# Designing a minibinder for a predicted diverged CheY domain-containing protein

The target is a predicted diverged CheY domain-containing protein from Methyloversatilis.

Target sequence: MAILVVGGDHPNQFADSAREAGVDRLHHWSGRRAADHHQPLPRDLRGIVLLIDHVNHGMAARVRKLASANGLPVIYAARSRSQVRNALAQLAA

Starting binder sequence: NAEEKKNKLFNLIEDAVEDIFEGKPPSDDEKKFKKIIKAAPSDRKELISVLELLIEAGEDFDDDDDEENKFFLKHYKKLLKILKKLEKKQ

Predicted complex (target, then binder):
Amino acid sequence: MAILVVGGDHPNQFADSAREAGVDRLHHWSGRRAADHHQPLPRDLRGIVLLIDHVNHGMAARVRKLASANGLPVIYAARSRSQVRNALAQLAA
Amino acid sequence: NAEEKKNKLFNLIEDAVEDIFEGKPPSDDEKKFKKIIKAAPSDRKELISVLELLIEAGEDFDDDDDEENKFFLKHYKKLLKILKKLEKKQ
Repeated sequence: MAILVVGGDHPNQFADSAREAGVDRLHHWSGRRAADHHQPLPRDLRGIVLLIDHVNHGMAARVRKLASANGLPVIYAARSRSQVRNALAQLAA
Repeated sequence: NAEEKKNKLFNLIEDAVEDIFEGKPPSDDEKKFKKIIKAAPSDRKELISVLELLIEAGEDFDDDDDEENKFFLKHYKKLLKILKKLEKKQ
């Protein structure tokens, strides 16, 4: 399964948590400006983790809209390993 | 549980500000915020905490020409001011 993490600058800190949750592909969008970010959502996403303590809010709004249009769950978390682990586990269930 | 409650409160805030951003009816910003205040009156302190987090997070990205991020920050601050005023009433 695939998960998209939005926000934060250092995605490598979540690699162990993703492996433990059975995530095959962990995508990361750090998007500093919503206007500079034109990518479509990766295909076959199970869901999205939004890192609310370090995120451009225009970018977050675009992601929430794309997720709603595609029926994808969005889980909000801080950049802590425990919160991201919990979010990934919730999406993997 | 506490994490599900936080997700609910984040969604209430984000839905309201996104509706303002998209220009959805009703046109009055305070009417959109009124729903948040009514929906979670016992959660006012946690809503304040969430808003402070959202403001702090967005200020790291507050470039002069990033109008979308500025729009969200402006409305988070407006809602925070309203909630803090309500919290301080005796």

All structures and binding effects here are computed by a model, not measured.

## Round 1: L54A/A57V/D60N

With the starting binder as the template, what do these changes in helix 3 do?

Prediction: Binding becomes far less likely, with no reliable placement. In the template, L54 rests against target H57 and hydrogen-bonds to it through the backbone, A57 sits against target D53, and D60 grazes target H54. Alanine may leave a gap, or valine may crowd its neighbour.

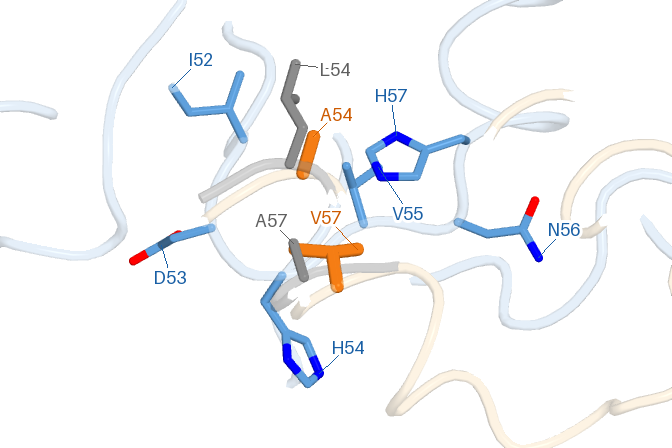
A57V and L54A overlaid on the template's pose near target I52, D53 and H57, with old side chains gray, new ones orange and target residues blue. Only one of the repeated predictions is pictured each time, with dashes for its possible hydrogen bonds; the text goes by what most predictions agree on, which may be fewer bonds.

## Round 2: G58K/F61M

Does helix 3 benefit from lysine and methionine here?

Prediction: The pair is expected to hurt badly, leaving the docking uncertain. G58's backbone hydrogen-bonds to target H57, an approach that lysine could obstruct. F61 covers target R32, H54, V55 and N56, and methionine lacks its broad, flat ring.

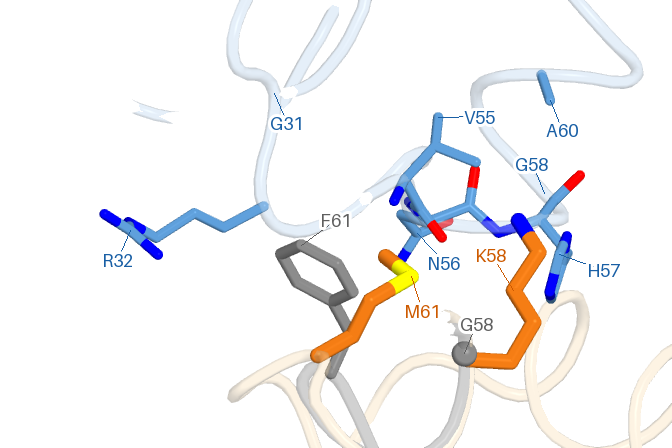
F61M and G58K overlaid on the template's pose near target R32, N56 and H57.

## Round 3: L54N/L73V

What follows from replacing leucines in helices 3 and 4?

Prediction: The modelled interaction gets much weaker and has no dependable geometry. L54 lies against target H57, which L73 only brushes. Polar asparagine may suit position 54 poorly, while the shorter valine could loosen the binder's own packing.

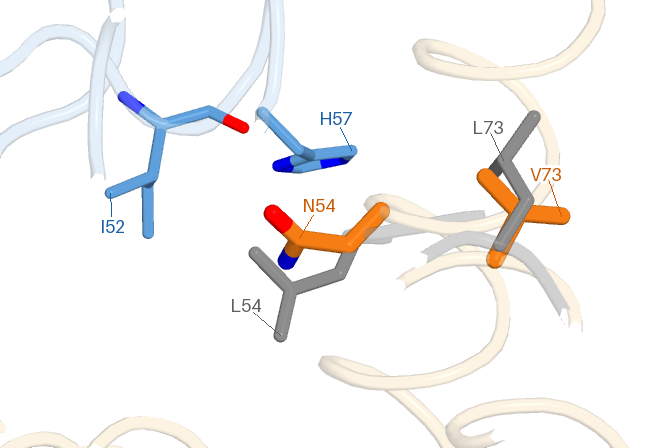
L54N and L73V overlaid on the template's pose near target I52 and H57.

## Round 4: I55V/D60K

How does helix 3 take a trimmed side chain and a reversed charge?

Prediction: The modelled interaction gets stronger, and this variant becomes the template. Neither residue at 55 contacts the target consistently, and K60, like D60, only skims target H54. Binder E68 trades a salt bridge with target R62 for contact with target G58. Lysine might suit nearby target D9 better than aspartate does, but the contacts do not explain the gain.

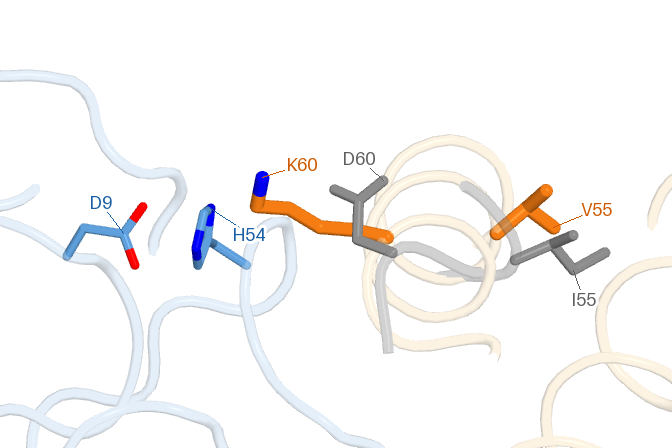
D60K and I55V with target D9 and H54.

## Round 5: K60S/F72Q

What if positions in helices 3 and 4 take neutral polar residues?

Prediction: The result is far less likely to bind, and its placement is unresolved. K60 has little contact to lose, whereas F72 lies across target H57 and A61. Giving up that nonpolar ring is the more plausible cause.

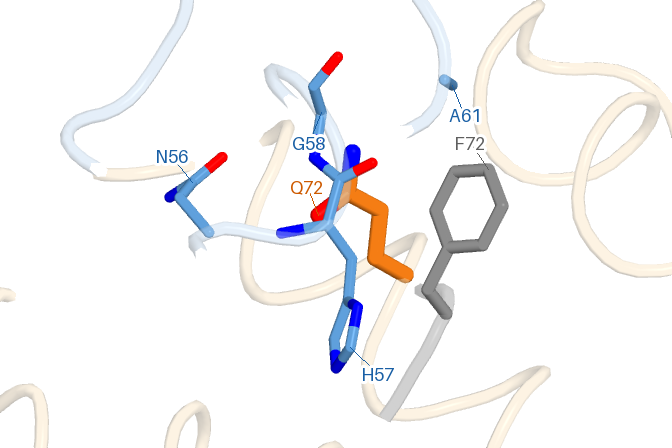
F72Q overlaid on the template's pose near target H57 and A61.

## Round 6: V50L/E56D/A57Q

How does the binder fare with this set in helix 3?

Prediction: The set is predicted to be very harmful, and the binder docks differently. Position 50 moves from the edge of target I52 onto target Y76. E56 sits near the like charge of target D53, while D56 has no consistent partner. Q57 leaves target D53 and hydrogen-bonds to target N86, suggesting that glutamine does not fit alanine's space.

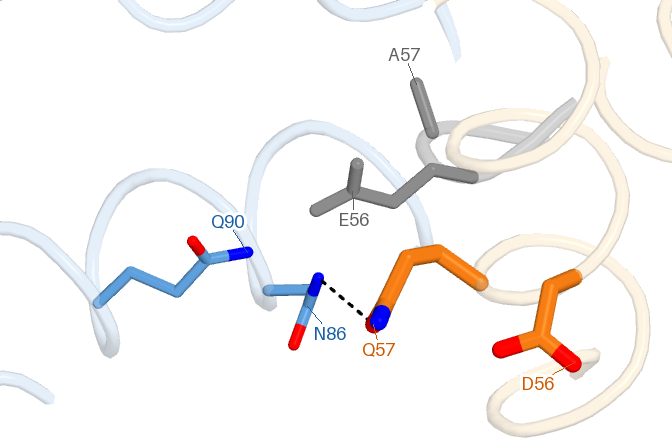
A57Q and E56D near target N86 and Q90, with the template overlaid on the variant's pose.

## Round 7: N7I/F61L

What do branched nonpolar residues do in helices 1 and 3?

Prediction: They are expected to hurt greatly, and no clear docking emerges. N7 lies against target Y76 and hydrogen-bonds to its backbone, a bond isoleucine's side chain cannot make. Leucine may also cover less of F61's patch at target G31, H54, V55 and N56.

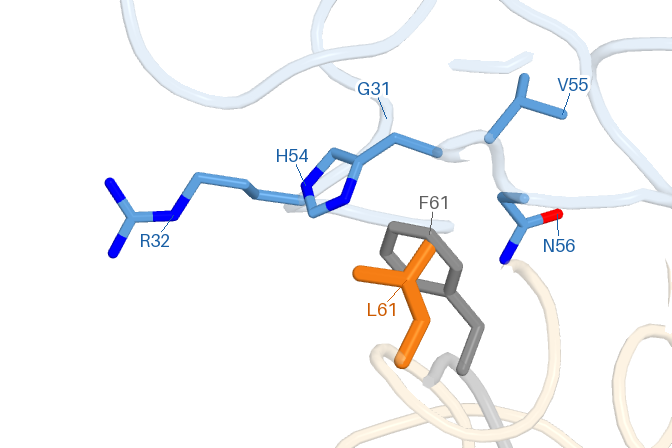
F61L with target G31, H54, V55 and N56.

## Round 8: K60Y/F61L

Can the aromatic ring move back one place in helix 3?

Prediction: Modelled binding weakens sharply, with no trustworthy placement. K60 merely brushes target H54, so tyrosine there probably cannot replace F61's broad contact with the target loops. F61L again has a partner change, so its own cost is unknown.

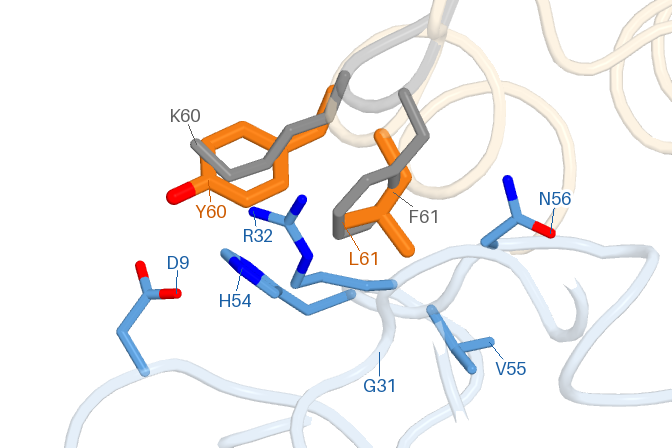
F61L and K60Y overlaid on the template's pose near target D9, H54 and N56.

## Round 9: L54I/A57I

What happens with a pair of isoleucines in helix 3?

Prediction: The model finds binding much less likely and cannot settle on an arrangement. L54I keeps the size of the residue beside target H57, but A57I adds bulk against target D53. Given rounds 1 and 6, crowding at 57 is the likelier problem.

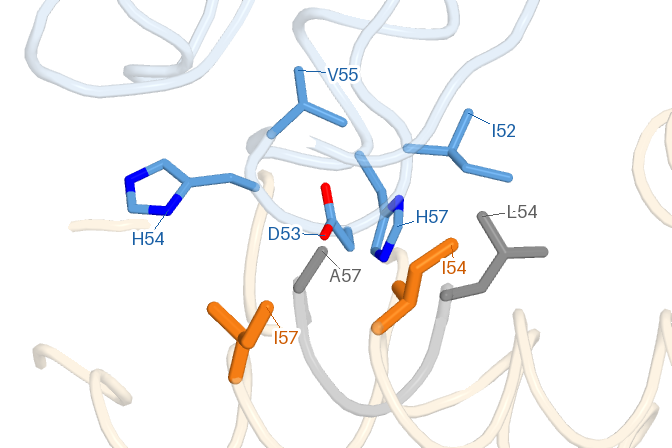
A57I and L54I overlaid on the template's pose near target I52, D53 and H57.

## Round 10: N7Y/F72Q

How does helix 1 gaining a ring and helix 4 losing one play out?

Prediction: This is predicted to be severely harmful, leaving the pose in doubt. Tyrosine may be too large to reproduce N7's hydrogen bond to the backbone of target Y76. Glutamine again removes the ring covering target H57 and A61.

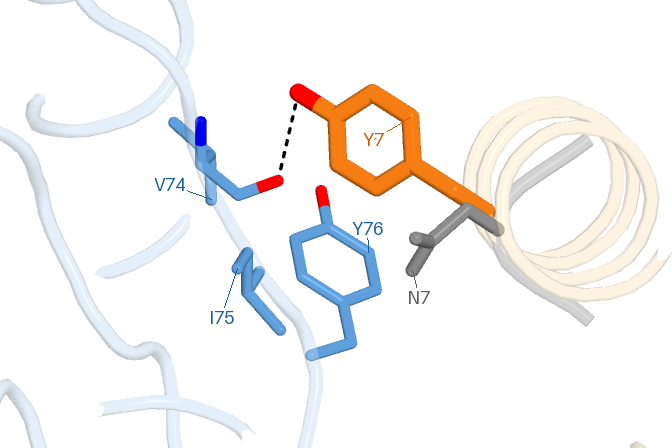
N7Y with target V74, I75 and Y76.

## Round 11: F10V/L54A/D66E

What comes of shrinking residues in helices 1 and 3 while lengthening one in a loop?

Prediction: The modelled interaction becomes far weaker, without a credible placement. F10 contacts target L50, I52 and Y76, and L54 meets target H57, so shrinking both may hollow out the interface. Glutamate could also disturb D66's fit against target R33 and its hydrogen bond to target N56.

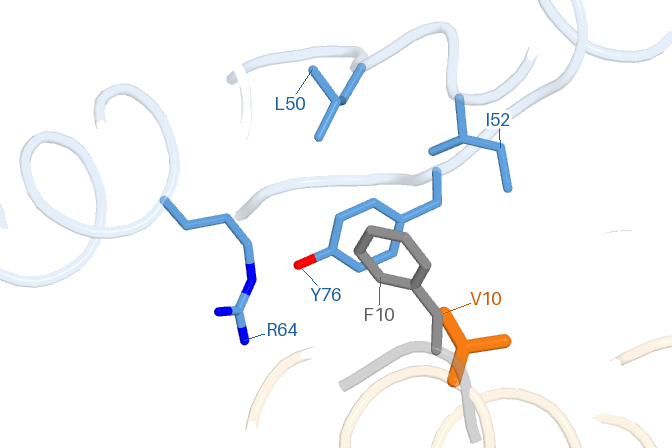
F10V overlaid on the template's pose near target L50, I52 and Y76.

## Round 12: N69S/F72M

How does helix 4 respond to serine and methionine?

Prediction: The pair is expected to hurt considerably. N69 rests on target N56 and hydrogen-bonds to target H57's backbone; S69 bonds instead to target N56 and the backbone of target G58. M72 hardly reaches target H57 and loses target A61. Binder D62 gains contact with target H57, but binder D65 loses its salt bridge to target R33. The new polar contacts apparently cannot offset these losses.

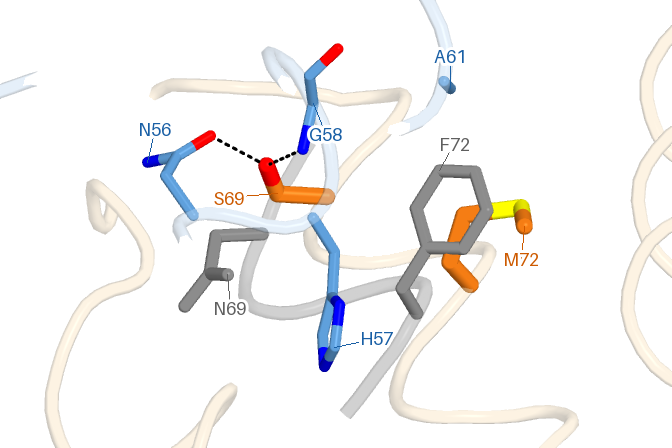
N69S and F72M with target N56, H57, G58 and A61.

## Round 13: L54M/D65K

What do methionine in helix 3 and lysine in the following loop do?

Prediction: The modelled interaction gets weaker. M54 keeps the backbone hydrogen bond to target H57 but no longer nestles against it. K65 loses D65's salt bridge to target R33, and putting a positive charge near arginine is a plausible cause of the decline.

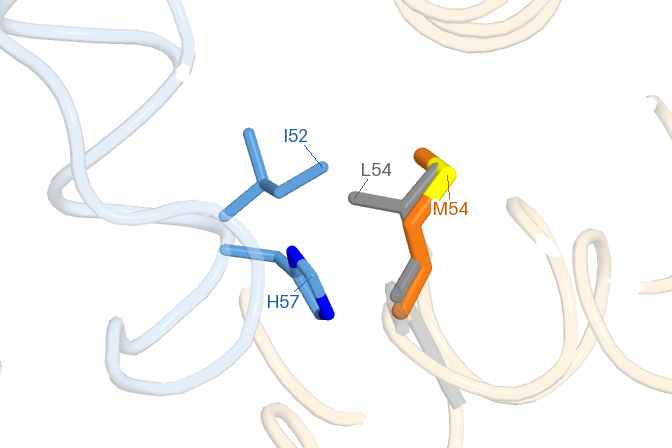
L54M with target I52 and H57.

## Round 14: D15G/F61D

What if helix 1 loses an aspartate and helix 3 gains one?

Prediction: By the model, binding is far less likely. G15 gives up the salt bridge to target R64, and glycine may destabilize the helix. D61 hydrogen-bonds to target N56 but abandons target G31, H54 and V55, apparently a poor trade for the ring's coverage.

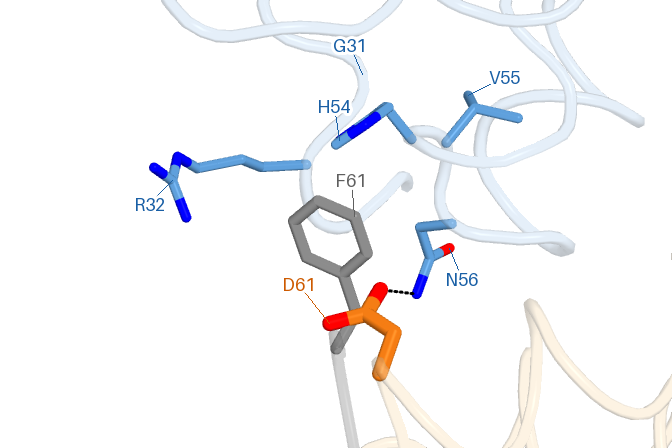
F61D with target G31, H54, V55 and N56.

## Round 15: E3Q/E14L

What follows from removing these negative charges in helix 1?

Prediction: The changes are predicted to be helpful and enter the template. L14 retains E14's contact with target R64 and adds target Y76; leucine plausibly suits both arginine's hydrocarbon stem and tyrosine's ring. Q3 grazes target I75 and Y76 as well as target Q90. Binder N7 gains a hydrogen bond to target V74's backbone, and binder L54 replaces L53 against target I52.

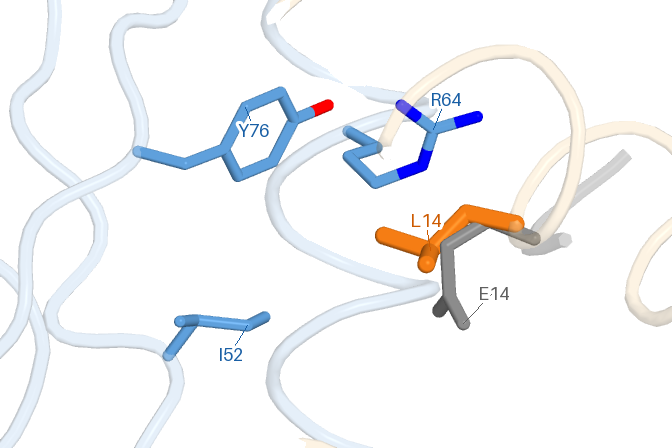
E14L with target I52, R64 and Y76.

## Round 16: N7S/L14K

How does helix 1 fare with serine and lysine?

Prediction: They are expected to hurt a great deal, and the docking turns unreliable. Serine may be too short for N7's hydrogen bonds to the backbone of target V74 and Y76. Lysine puts a positive charge where L14 meets target R64, which could repel it.

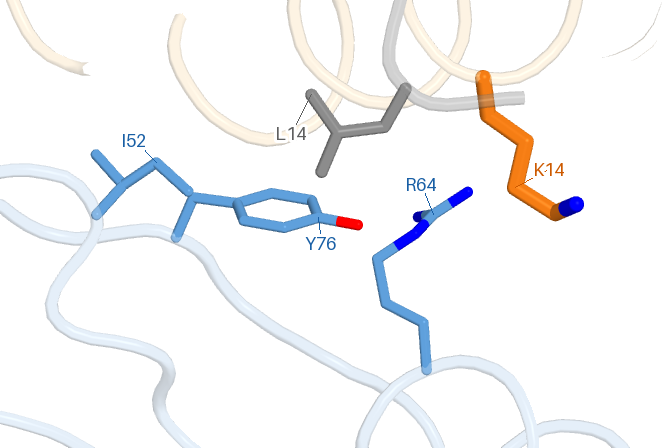
L14K overlaid on the template's pose near target I52, R64 and Y76.

## Round 17: E4A/F10I/L54I

What do alanine and isoleucines in helices 1 and 3 do?

Prediction: Binding becomes more likely by the model, and all three changes are kept. A4 drops a faint contact with target Q90, while I10 preserves F10's contacts with target I52 and Y76. I54 keeps target I52 and the backbone bond to target H57, though it no longer leans on that histidine. Binder L14 now reaches target I52 too, hinting at a snugger nonpolar cluster. This also points to A57I as the trouble in round 9.

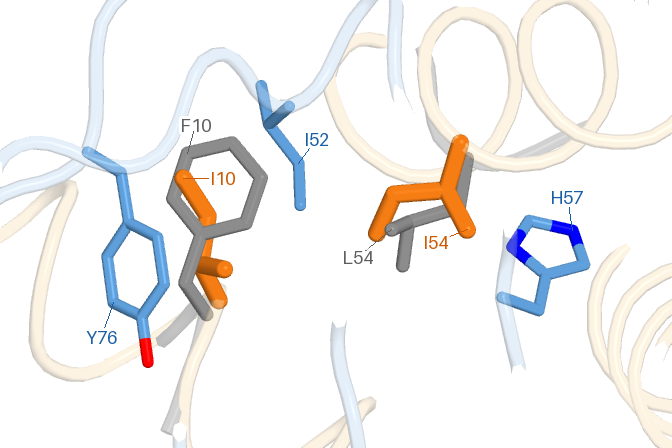
L54I and F10I with target I52, H57 and Y76.

## What this target wants from a binder

The best design is the round 17 variant, carrying E3Q/E4A/F10I/E14L/L54I/I55V/D60K. It is predicted to bind far better than the start, with a confidently modelled interface.

Final binder sequence: NAQAKKNKLINLILDAVEDIFEGKPPSDDEKKFKKIIKAAPSDRKELISVLELIVEAGEKFDDDDDEENKFFLKHYKKLLKILKKLEKKQ

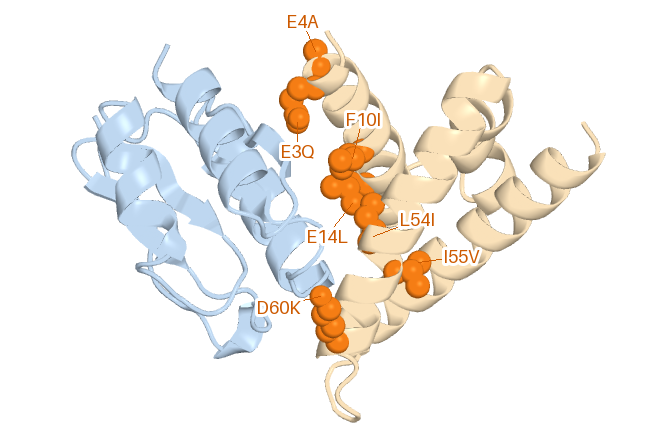
The final complex, with the target pale blue, the binder pale orange and side chains that differ from the start as orange spheres.

Changes always came in groups, so individual roles are inferred. The predictions favor medium-sized nonpolar residues at binder 10, 14 and 54 around target I52, with 10 and 14 also meeting target Y76. They favor phenylalanine at 61 over target G31 and H54 to N56, and at 72 over target H57 and A61.

Among the binder's polar residues, N7 and N69 hydrogen-bond to the target's backbone, N11 to target R64 and Y76, and D66 to target N56. In the final model, Q3 and K60 also bond to the backbone of target Y76 and D53, respectively. Acidic binder residues meet the target's positive charges: D15 and E18 at R64, E22 at K65, and D65 at R33.

The predictions argue against enlarging binder A57 or G58, shrinking position 54, replacing N7, F61 or F72, and placing lysine at 14 or 65, near the target's arginines.